# Mutations on a nanobody against a bacterial acylphosphatase

The starting nanobody covered a compact patch of its target, made up of the end of a helix, the loop that follows it and a second loop near the C-terminus. The patch mixes arginines with greasy side chains and a few small polar residues. The target is an acylphosphatase from Gammaproteobacteria, one of a family of small enzymes that hydrolyse acyl phosphates; the sequence used may be a single domain. Every structure and every outcome here was computed, not measured, so whether any of these designs really binds is unknown.

Target sequence: MRALRFAVFGRVQGVGFRAFTRRVALRHSLVGWARNCSDGSVDILLVGDRETIEKARADILRGPALSRVERSAALPTPTALPTSDFEVG

Starting nanobody: QVQLVESGGGLVQPGGSLRLSCVASGFTLTFLLDNWFRQAPGKEREFVAGVFRTGSRTYYADSVKGRFTVSRDDAKNTVYLQMNSLKPEDTGVYYCKRLSEDIEEPLWGQGTQVTVSS

The predicted pose of the binder on its target:
């Protein structure tokens, strides 16, 4: 079990990005969250197998049609990890 | 409207077995992650087991590993929990929680009582 947390920047709020991230994560057998931040970024946590995390991140960074992902940055992972949900916040 | 209905609970002696079912009724939804939770009197609801649609990947709380098996039958839109070697500490109300591709909010059942007592 591994975790990866990162922020995504660009045109990523108000374009269906969090719902897209949820679908990608769950389809890759991952739990976690996708949360809008006040600076316009999306804070994403993926929890599951390392191999599936990397595949999901690649798909997430492509983004849905109305989005434009310009960059991403690693964030510290929390010590308490979700086990059963993918929160959209 | 979609409702989740658990069944299969009951009273059983220690060492016994029960099989819980959770059936979704109403609109046909695609469920990507199916979970079981339980709640003992005076305690918080705790995770028991989960199964993803993709790859049928399962995962379990440490307290039930090797004794419980979660599975799904997509044709019947049902998730199961096979509980073997039951202990008094397994007593509680068992709930299914299912995450759909189609609806962002998790769906919860009403719960089914499991009592393990001599």

On the target, Arg22, Leu26 and Arg27 belong to the helix, Ser29, Leu30 and Val31 to the loop after it, and Thr83, Ser84 and Asp85 to the second loop. Numbering runs sequentially along each chain, so the nanobody numbers follow no antibody scheme. The starting nanobody was the first lead.

## L32Y, Y59S and P106L

In CDR1, Leu32 packed on target Leu26 and Arg27. In CDR2, the side chain of Tyr59 packed on Thr83 and hydrogen-bonded to its backbone. Pro106, in CDR3, only grazed Asp85. The candidate came out behind in the prediction, and the lead stayed. Tyr32 kept both of its neighbours and Leu106 still only grazed Asp85, but Ser59 held nothing steadily. A small polar serine offers little to pack with, which may be part of the cost.

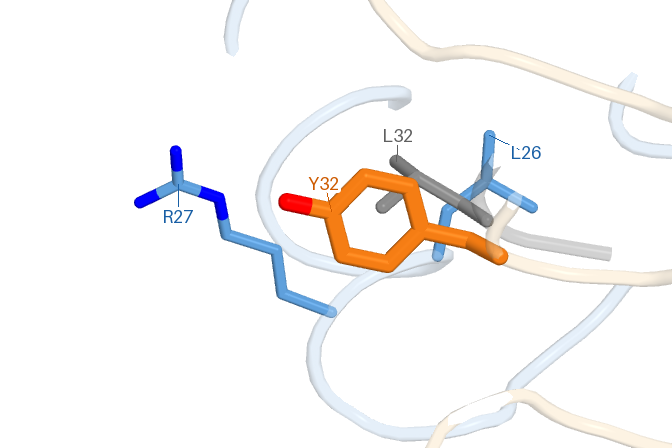
Close-up of L32Y beside target Leu26 and Arg27, with the old side chain gray, the new one orange and the target's residues blue. The close-ups each come from a single predicted structure, whose polar contacts are dashed; only those that persist from model to model count as bonds in the text.

## N35P, F52Y and R57T

The Asn35 side chain (CDR1) hydrogen-bonded to the backbone of Ser84. In CDR2, Phe52 packed on Ser29, Leu30 and Val31, and Arg57 formed a salt bridge with Asp49. This candidate came out far behind in the prediction and was dropped. The model gave no trustworthy placement, so there are no new contacts to read. Proline's side chain cannot hydrogen-bond as asparagine's does, a plausible contributor among three mutations.

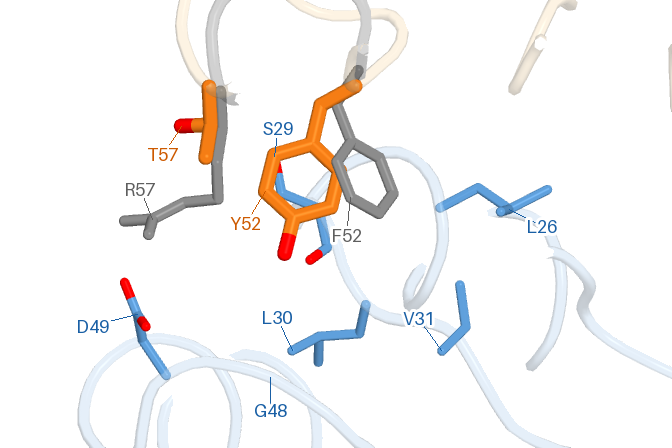
F52Y and R57T laid onto the earlier design's pose, near target Ser29, Leu30, Val31 and Asp49.

## L99K

Leu99, in CDR3, packed on Leu26 and Asp85. With this single mutation the candidate fell far behind in the prediction, and the lead was unchanged. Its binding pose could not be trusted. The likely reason is that a charged lysine is a poor replacement for a greasy side chain against Leu26, even with Asp85 close by.

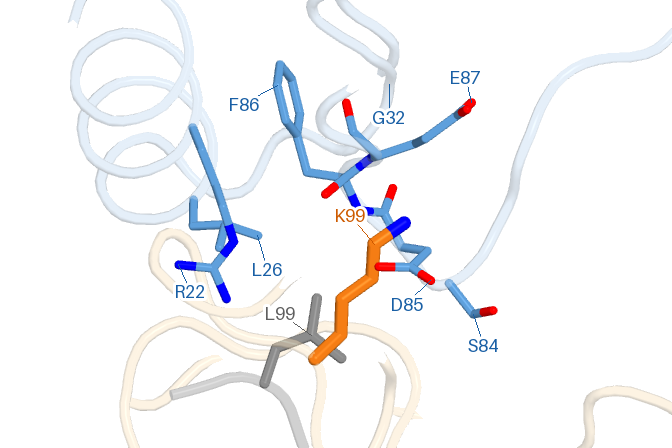
L99K laid onto the earlier design's pose, near target Leu26 and Asp85.

## F52M and R57A

Phe52 still covered Ser29, Leu30 and Val31, and Arg57 still paired with Asp49. Far behind in the prediction again, this candidate was not kept. No reliable pose emerged. Methionine is greasy but lacks phenylalanine's aromatic ring, which may matter here; the pair of mutations was not separated.

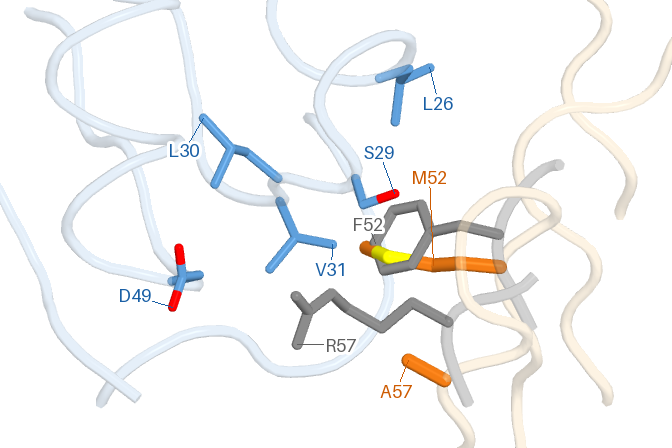
Close-up of F52M and R57A near target Ser29, Leu30, Val31 and Asp49.

## K97I

Lys97, in CDR3, hydrogen-bonded to Ser84 and formed a salt bridge with Asp85. The candidate came out behind in the prediction, so lysine stayed. Ile97 made no lasting contact with the target. Isoleucine has no charge to offer Asp85, which probably explains the loss.

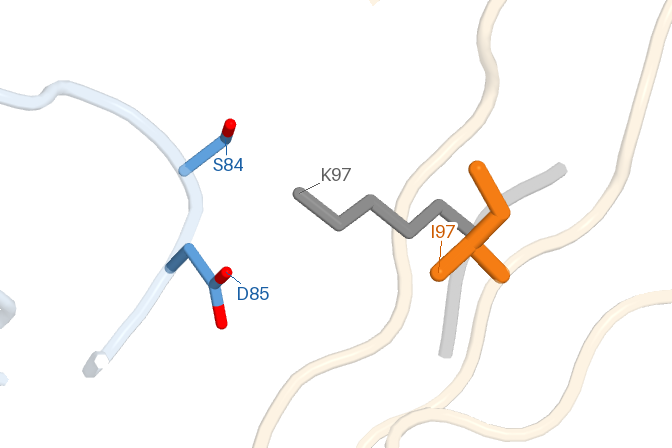
Close-up of K97I beside target Ser84 and Asp85.

## R57Y

Arg57 held its salt bridge with Asp49. The candidate with tyrosine there came out ahead in the prediction and became the current lead, carrying R57Y forward. Yet Tyr57 formed no steady contact of its own, so the contacts do not explain the gain. They suggest only that the salt bridge was dispensable.

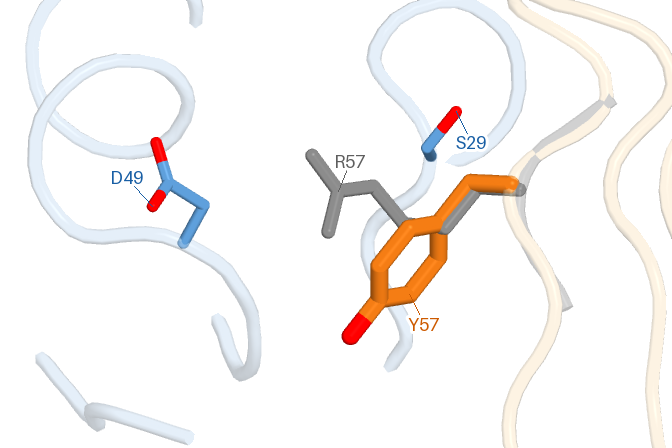
Close-up of R57Y near target Ser29 and Asp49.

## T54P, Y59F and I103L

In CDR2, Thr54 packed on Arg27, its side chain hydrogen-bonded to that residue's backbone, and its own backbone bonded to Ser29. Tyr59 held Thr83 as before, and the backbone of Ile103 (CDR3) hydrogen-bonded to Arg22. The candidate came out far behind in the prediction, leaving the lead in place. Pro54 lost the side-chain hydrogen bond, Phe59 merely brushed Thr83, and Leu103 kept its backbone bond. Leu32, Phe52 and Lys97 each lost a contact too. This general thinning may account for the drop, but no single mutation can be blamed.

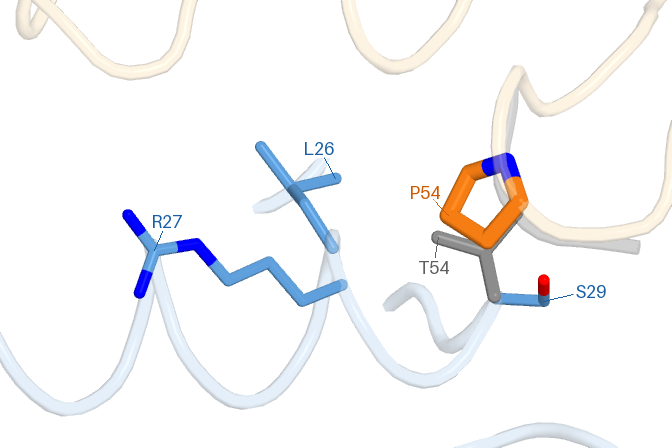
Close-up of T54P near target Leu26, Arg27 and Ser29.

## L33H, I103V and E104D

Leu33 (CDR1) packed on Leu26 and Ser84, Ile103 kept its backbone bond to Arg22, and Glu104 (CDR3) packed on Val88. The prediction put this candidate far behind, and none of its mutations was kept. The modelled complex was too uncertain to yield contacts. Histidine is more polar than leucine and may suit Leu26 less well, though the other two changes could also have contributed.

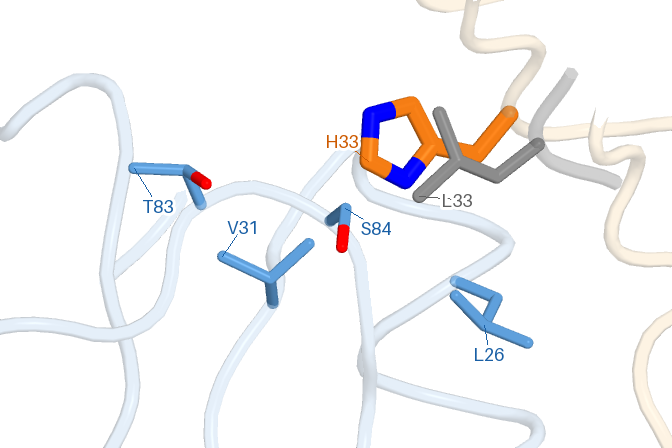
Close-up of L33H near target Leu26, Val31, Thr83 and Ser84.

## T54K and P106T

Thr54 still had its contacts with Arg27 and Ser29, and Pro106 still skimmed Asp85. The candidate came out far behind in the prediction and was set aside. Lys54 found no steady partner, while Thr106 touched Asp85 as lightly as proline had. Placing a positive lysine where threonine had met Arg27 invites repulsion, a likely cause.

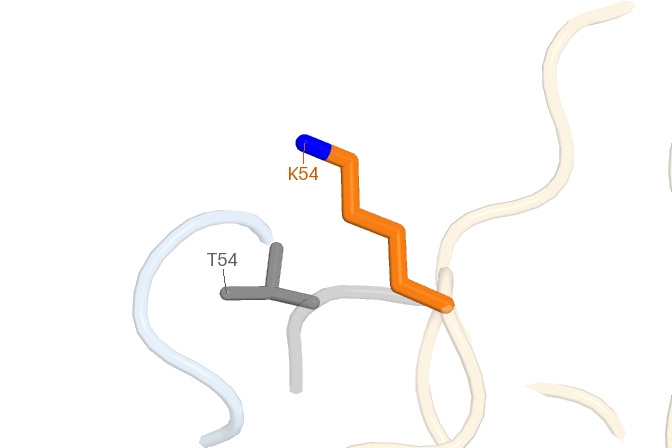
Close-up of T54K with the old binder laid onto the new pose, where no target residue is close enough to be drawn.

## L33M, N35P and L99F

Leu33 packed on Leu26 and Ser84, Asn35 on Ser84, and Leu99 on Leu26 and Asp85. Far behind in the prediction, the candidate left the lead untouched. Its pose was not dependable. Leu99 and Leu33 gave way to other greasy residues, so lost polarity at Asn35 is one candidate explanation, but it was not isolated.

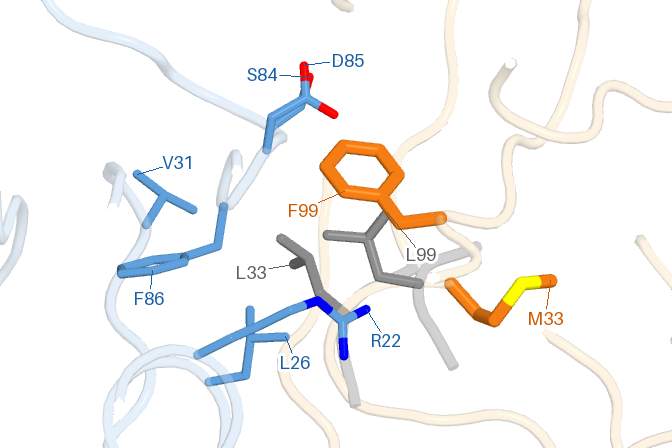
L33M and L99F laid onto the earlier design's pose, near target Leu26, Val31, Ser84 and Asp85.

## L33Y and Y57S

Leu33 packed on Leu26 and Ser84, and Tyr57 touched nothing steadily. This candidate came out ahead in the prediction, and both mutations entered the current lead. Tyr33 packed on Val31 and Ser84, and its side chain hydrogen-bonded to the backbone of Thr83. Ser57 just reached Ser29. The backbone of Glu101 gained a bond to Arg22, while Tyr59 let go of Thr83. Tyrosine's mix of ring and hydroxyl suits this spot, but the gain cannot be assigned to either mutation.

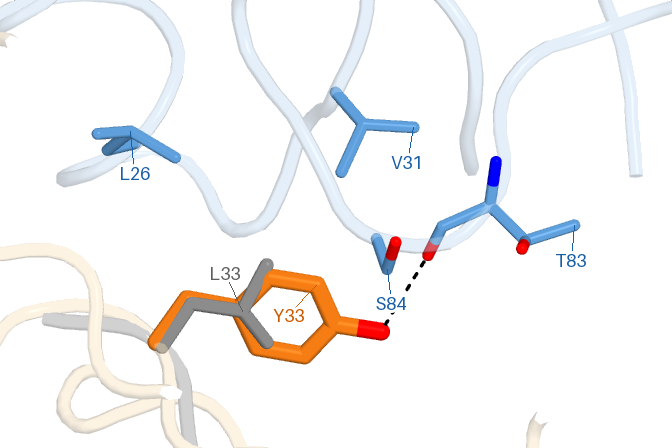
Close-up of L33Y near target Leu26, Val31, Thr83 and Ser84.

## L32F, K97L and S100D

Leu32 packed on Leu26 and Arg27, Lys97 held Ser84 and Asp85, and the backbone of Ser100 (CDR3) hydrogen-bonded to Arg22. The candidate came out far behind in the prediction, and the lead stood. No pose was firm enough to interpret. Leucine at 97, like isoleucine earlier, removes the charge facing Asp85, which probably hurt.

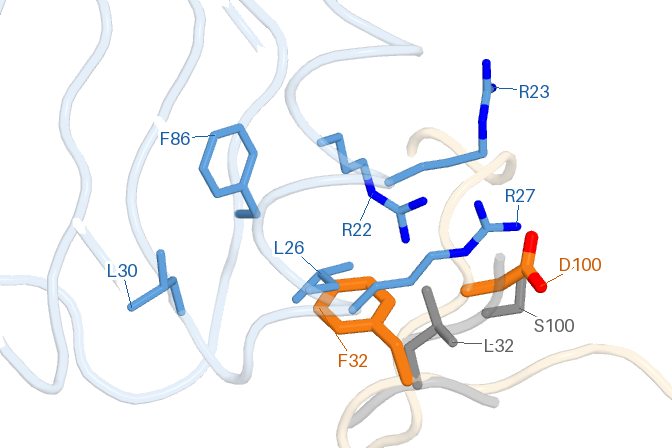
L32F and S100D laid onto the earlier design's pose, near target Arg22, Leu26 and Arg27.

## Y33L

Tyr33 packed on Val31 and Ser84 and hydrogen-bonded to the backbone of Thr83. Returning it to leucine, with Ser57 kept, came out level in the prediction, and the lead kept tyrosine. Leu33 went back to Leu26 and Ser84, Tyr59 regained Thr83, and Asn35 gained a bond to the backbone of Ser84. One set of contacts seems to have made up for the other.

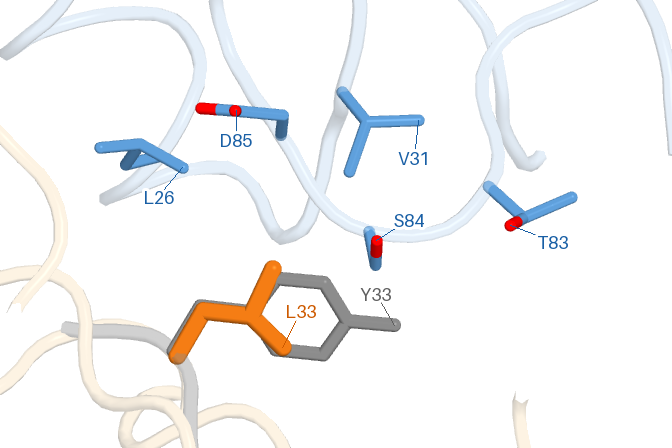
Close-up of Y33L near target Leu26, Val31, Thr83 and Ser84.

## L32F and F52E

Leu32 packed on Leu26 and Arg27, and Phe52 on Ser29, Leu30 and Val31. The candidate came out far behind in the prediction, so neither mutation was adopted. The model could not place it convincingly. A charged glutamate against Leu30 and Val31 is the likelier problem, though L32F came with it.

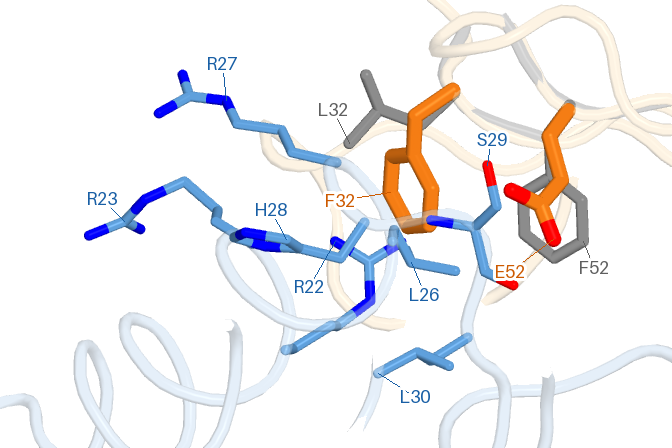
L32F and F52E laid onto the earlier design's pose, near target Leu26, Arg27, Ser29 and Leu30.

## S57D, Y59I and P106A

Ser57 just reached Ser29, Tyr59 now packed on Met1, and Pro106 grazed Asp85. This candidate came out ahead in the prediction, and all three mutations joined the lead. Asp57 packed on Ser29 and hydrogen-bonded to it, Ile59 stayed on Met1, and Ala106 was as marginal as proline. Asn35 and Phe47 (framework) gained contacts with Ser84, while Thr54 lost all of its own. The firmer hold on Ser29 may have helped, but the three mutations were never tested apart.

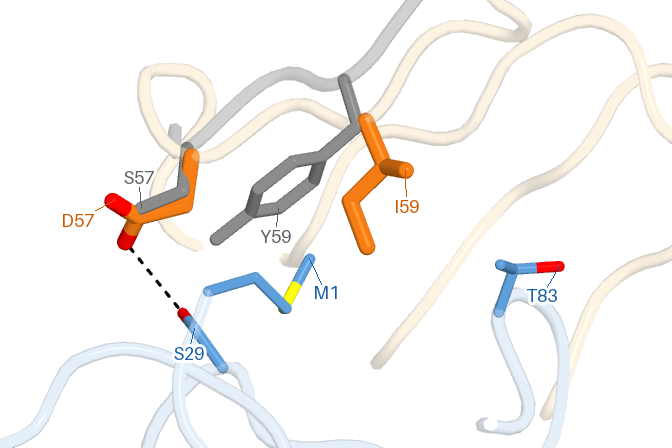
Close-up of S57D and Y59I near target Met1, Ser29 and Thr83.

## D57Y and E101Y

Asp57 held Ser29, and Glu101 (CDR3) packed on Arg23 and formed a salt bridge with Arg27. The candidate came out far behind in the prediction, and the lead kept both acids. Tyr57 barely met Met1, and Tyr101 still packed on Arg23 but had no charge for Arg27. That lost pairing is a likely cause, although D57Y was changed alongside it.

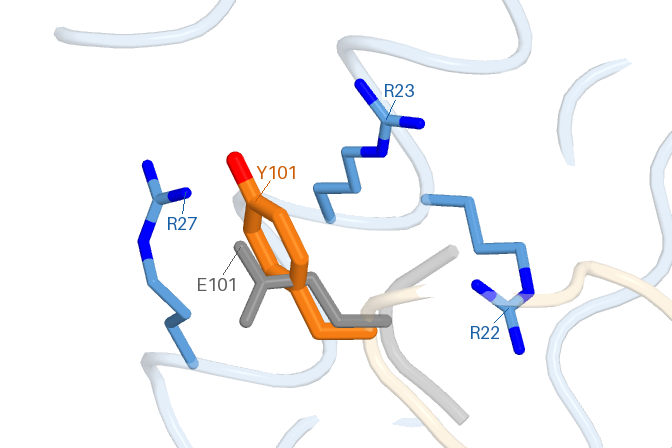
Close-up of E101Y near target Arg22, Arg23 and Arg27.

## The final design

The best design overall was therefore the lead from S57D, Y59I and P106A. It differs from the start by L33Y, R57D, Y59I and P106A, and came out far ahead of it in the prediction, with a confidently modelled interface.

Final nanobody: QVQLVESGGGLVQPGGSLRLSCVASGFTLTFLYDNWFRQAPGKEREFVAGVFRTGSDTIYADSVKGRFTVSRDDAKNTVYLQMNSLKPEDTGVYYCKRLSEDIEEALWGQGTQVTVSS

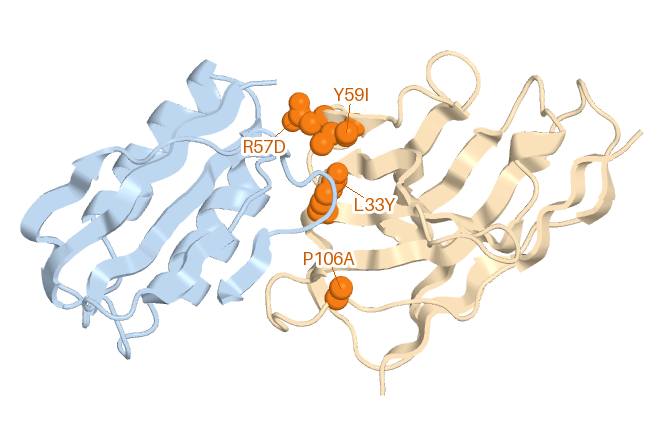
The whole final complex, with the target pale blue, the binder pale orange and the side chains that differ from the start shown as orange spheres.

## What this target wants from a binder

The predictions favor greasy side chains over the helix end and the loop after it. Leu99 against Leu26 is the best supported, since lysine alone failed there. Phe52 against Leu30 and Val31 is a sound choice too: tyrosine, methionine and glutamate all came out far behind, though always with other mutations. Leu32 is worth keeping on similarly mixed evidence.

Charge should match the surface. Lys97 facing Asp85 is supported by a single mutation, and Glu101 facing Arg27 by a paired one. A lysine at position 54, near Arg27, is best avoided, although Thr54's own contacts proved expendable in the final design. Asn35 is a sensible polar partner for Ser84, and proline there twice accompanied a large predicted loss.

Other positions are more forgiving. Position 33 accepts tyrosine or leucine about equally. Position 57 did not need its original arginine, and aspartate is the choice in the best design. Isoleucine at 59 serves against Met1, while position 106 hardly meets the target, so its effect remains unclear.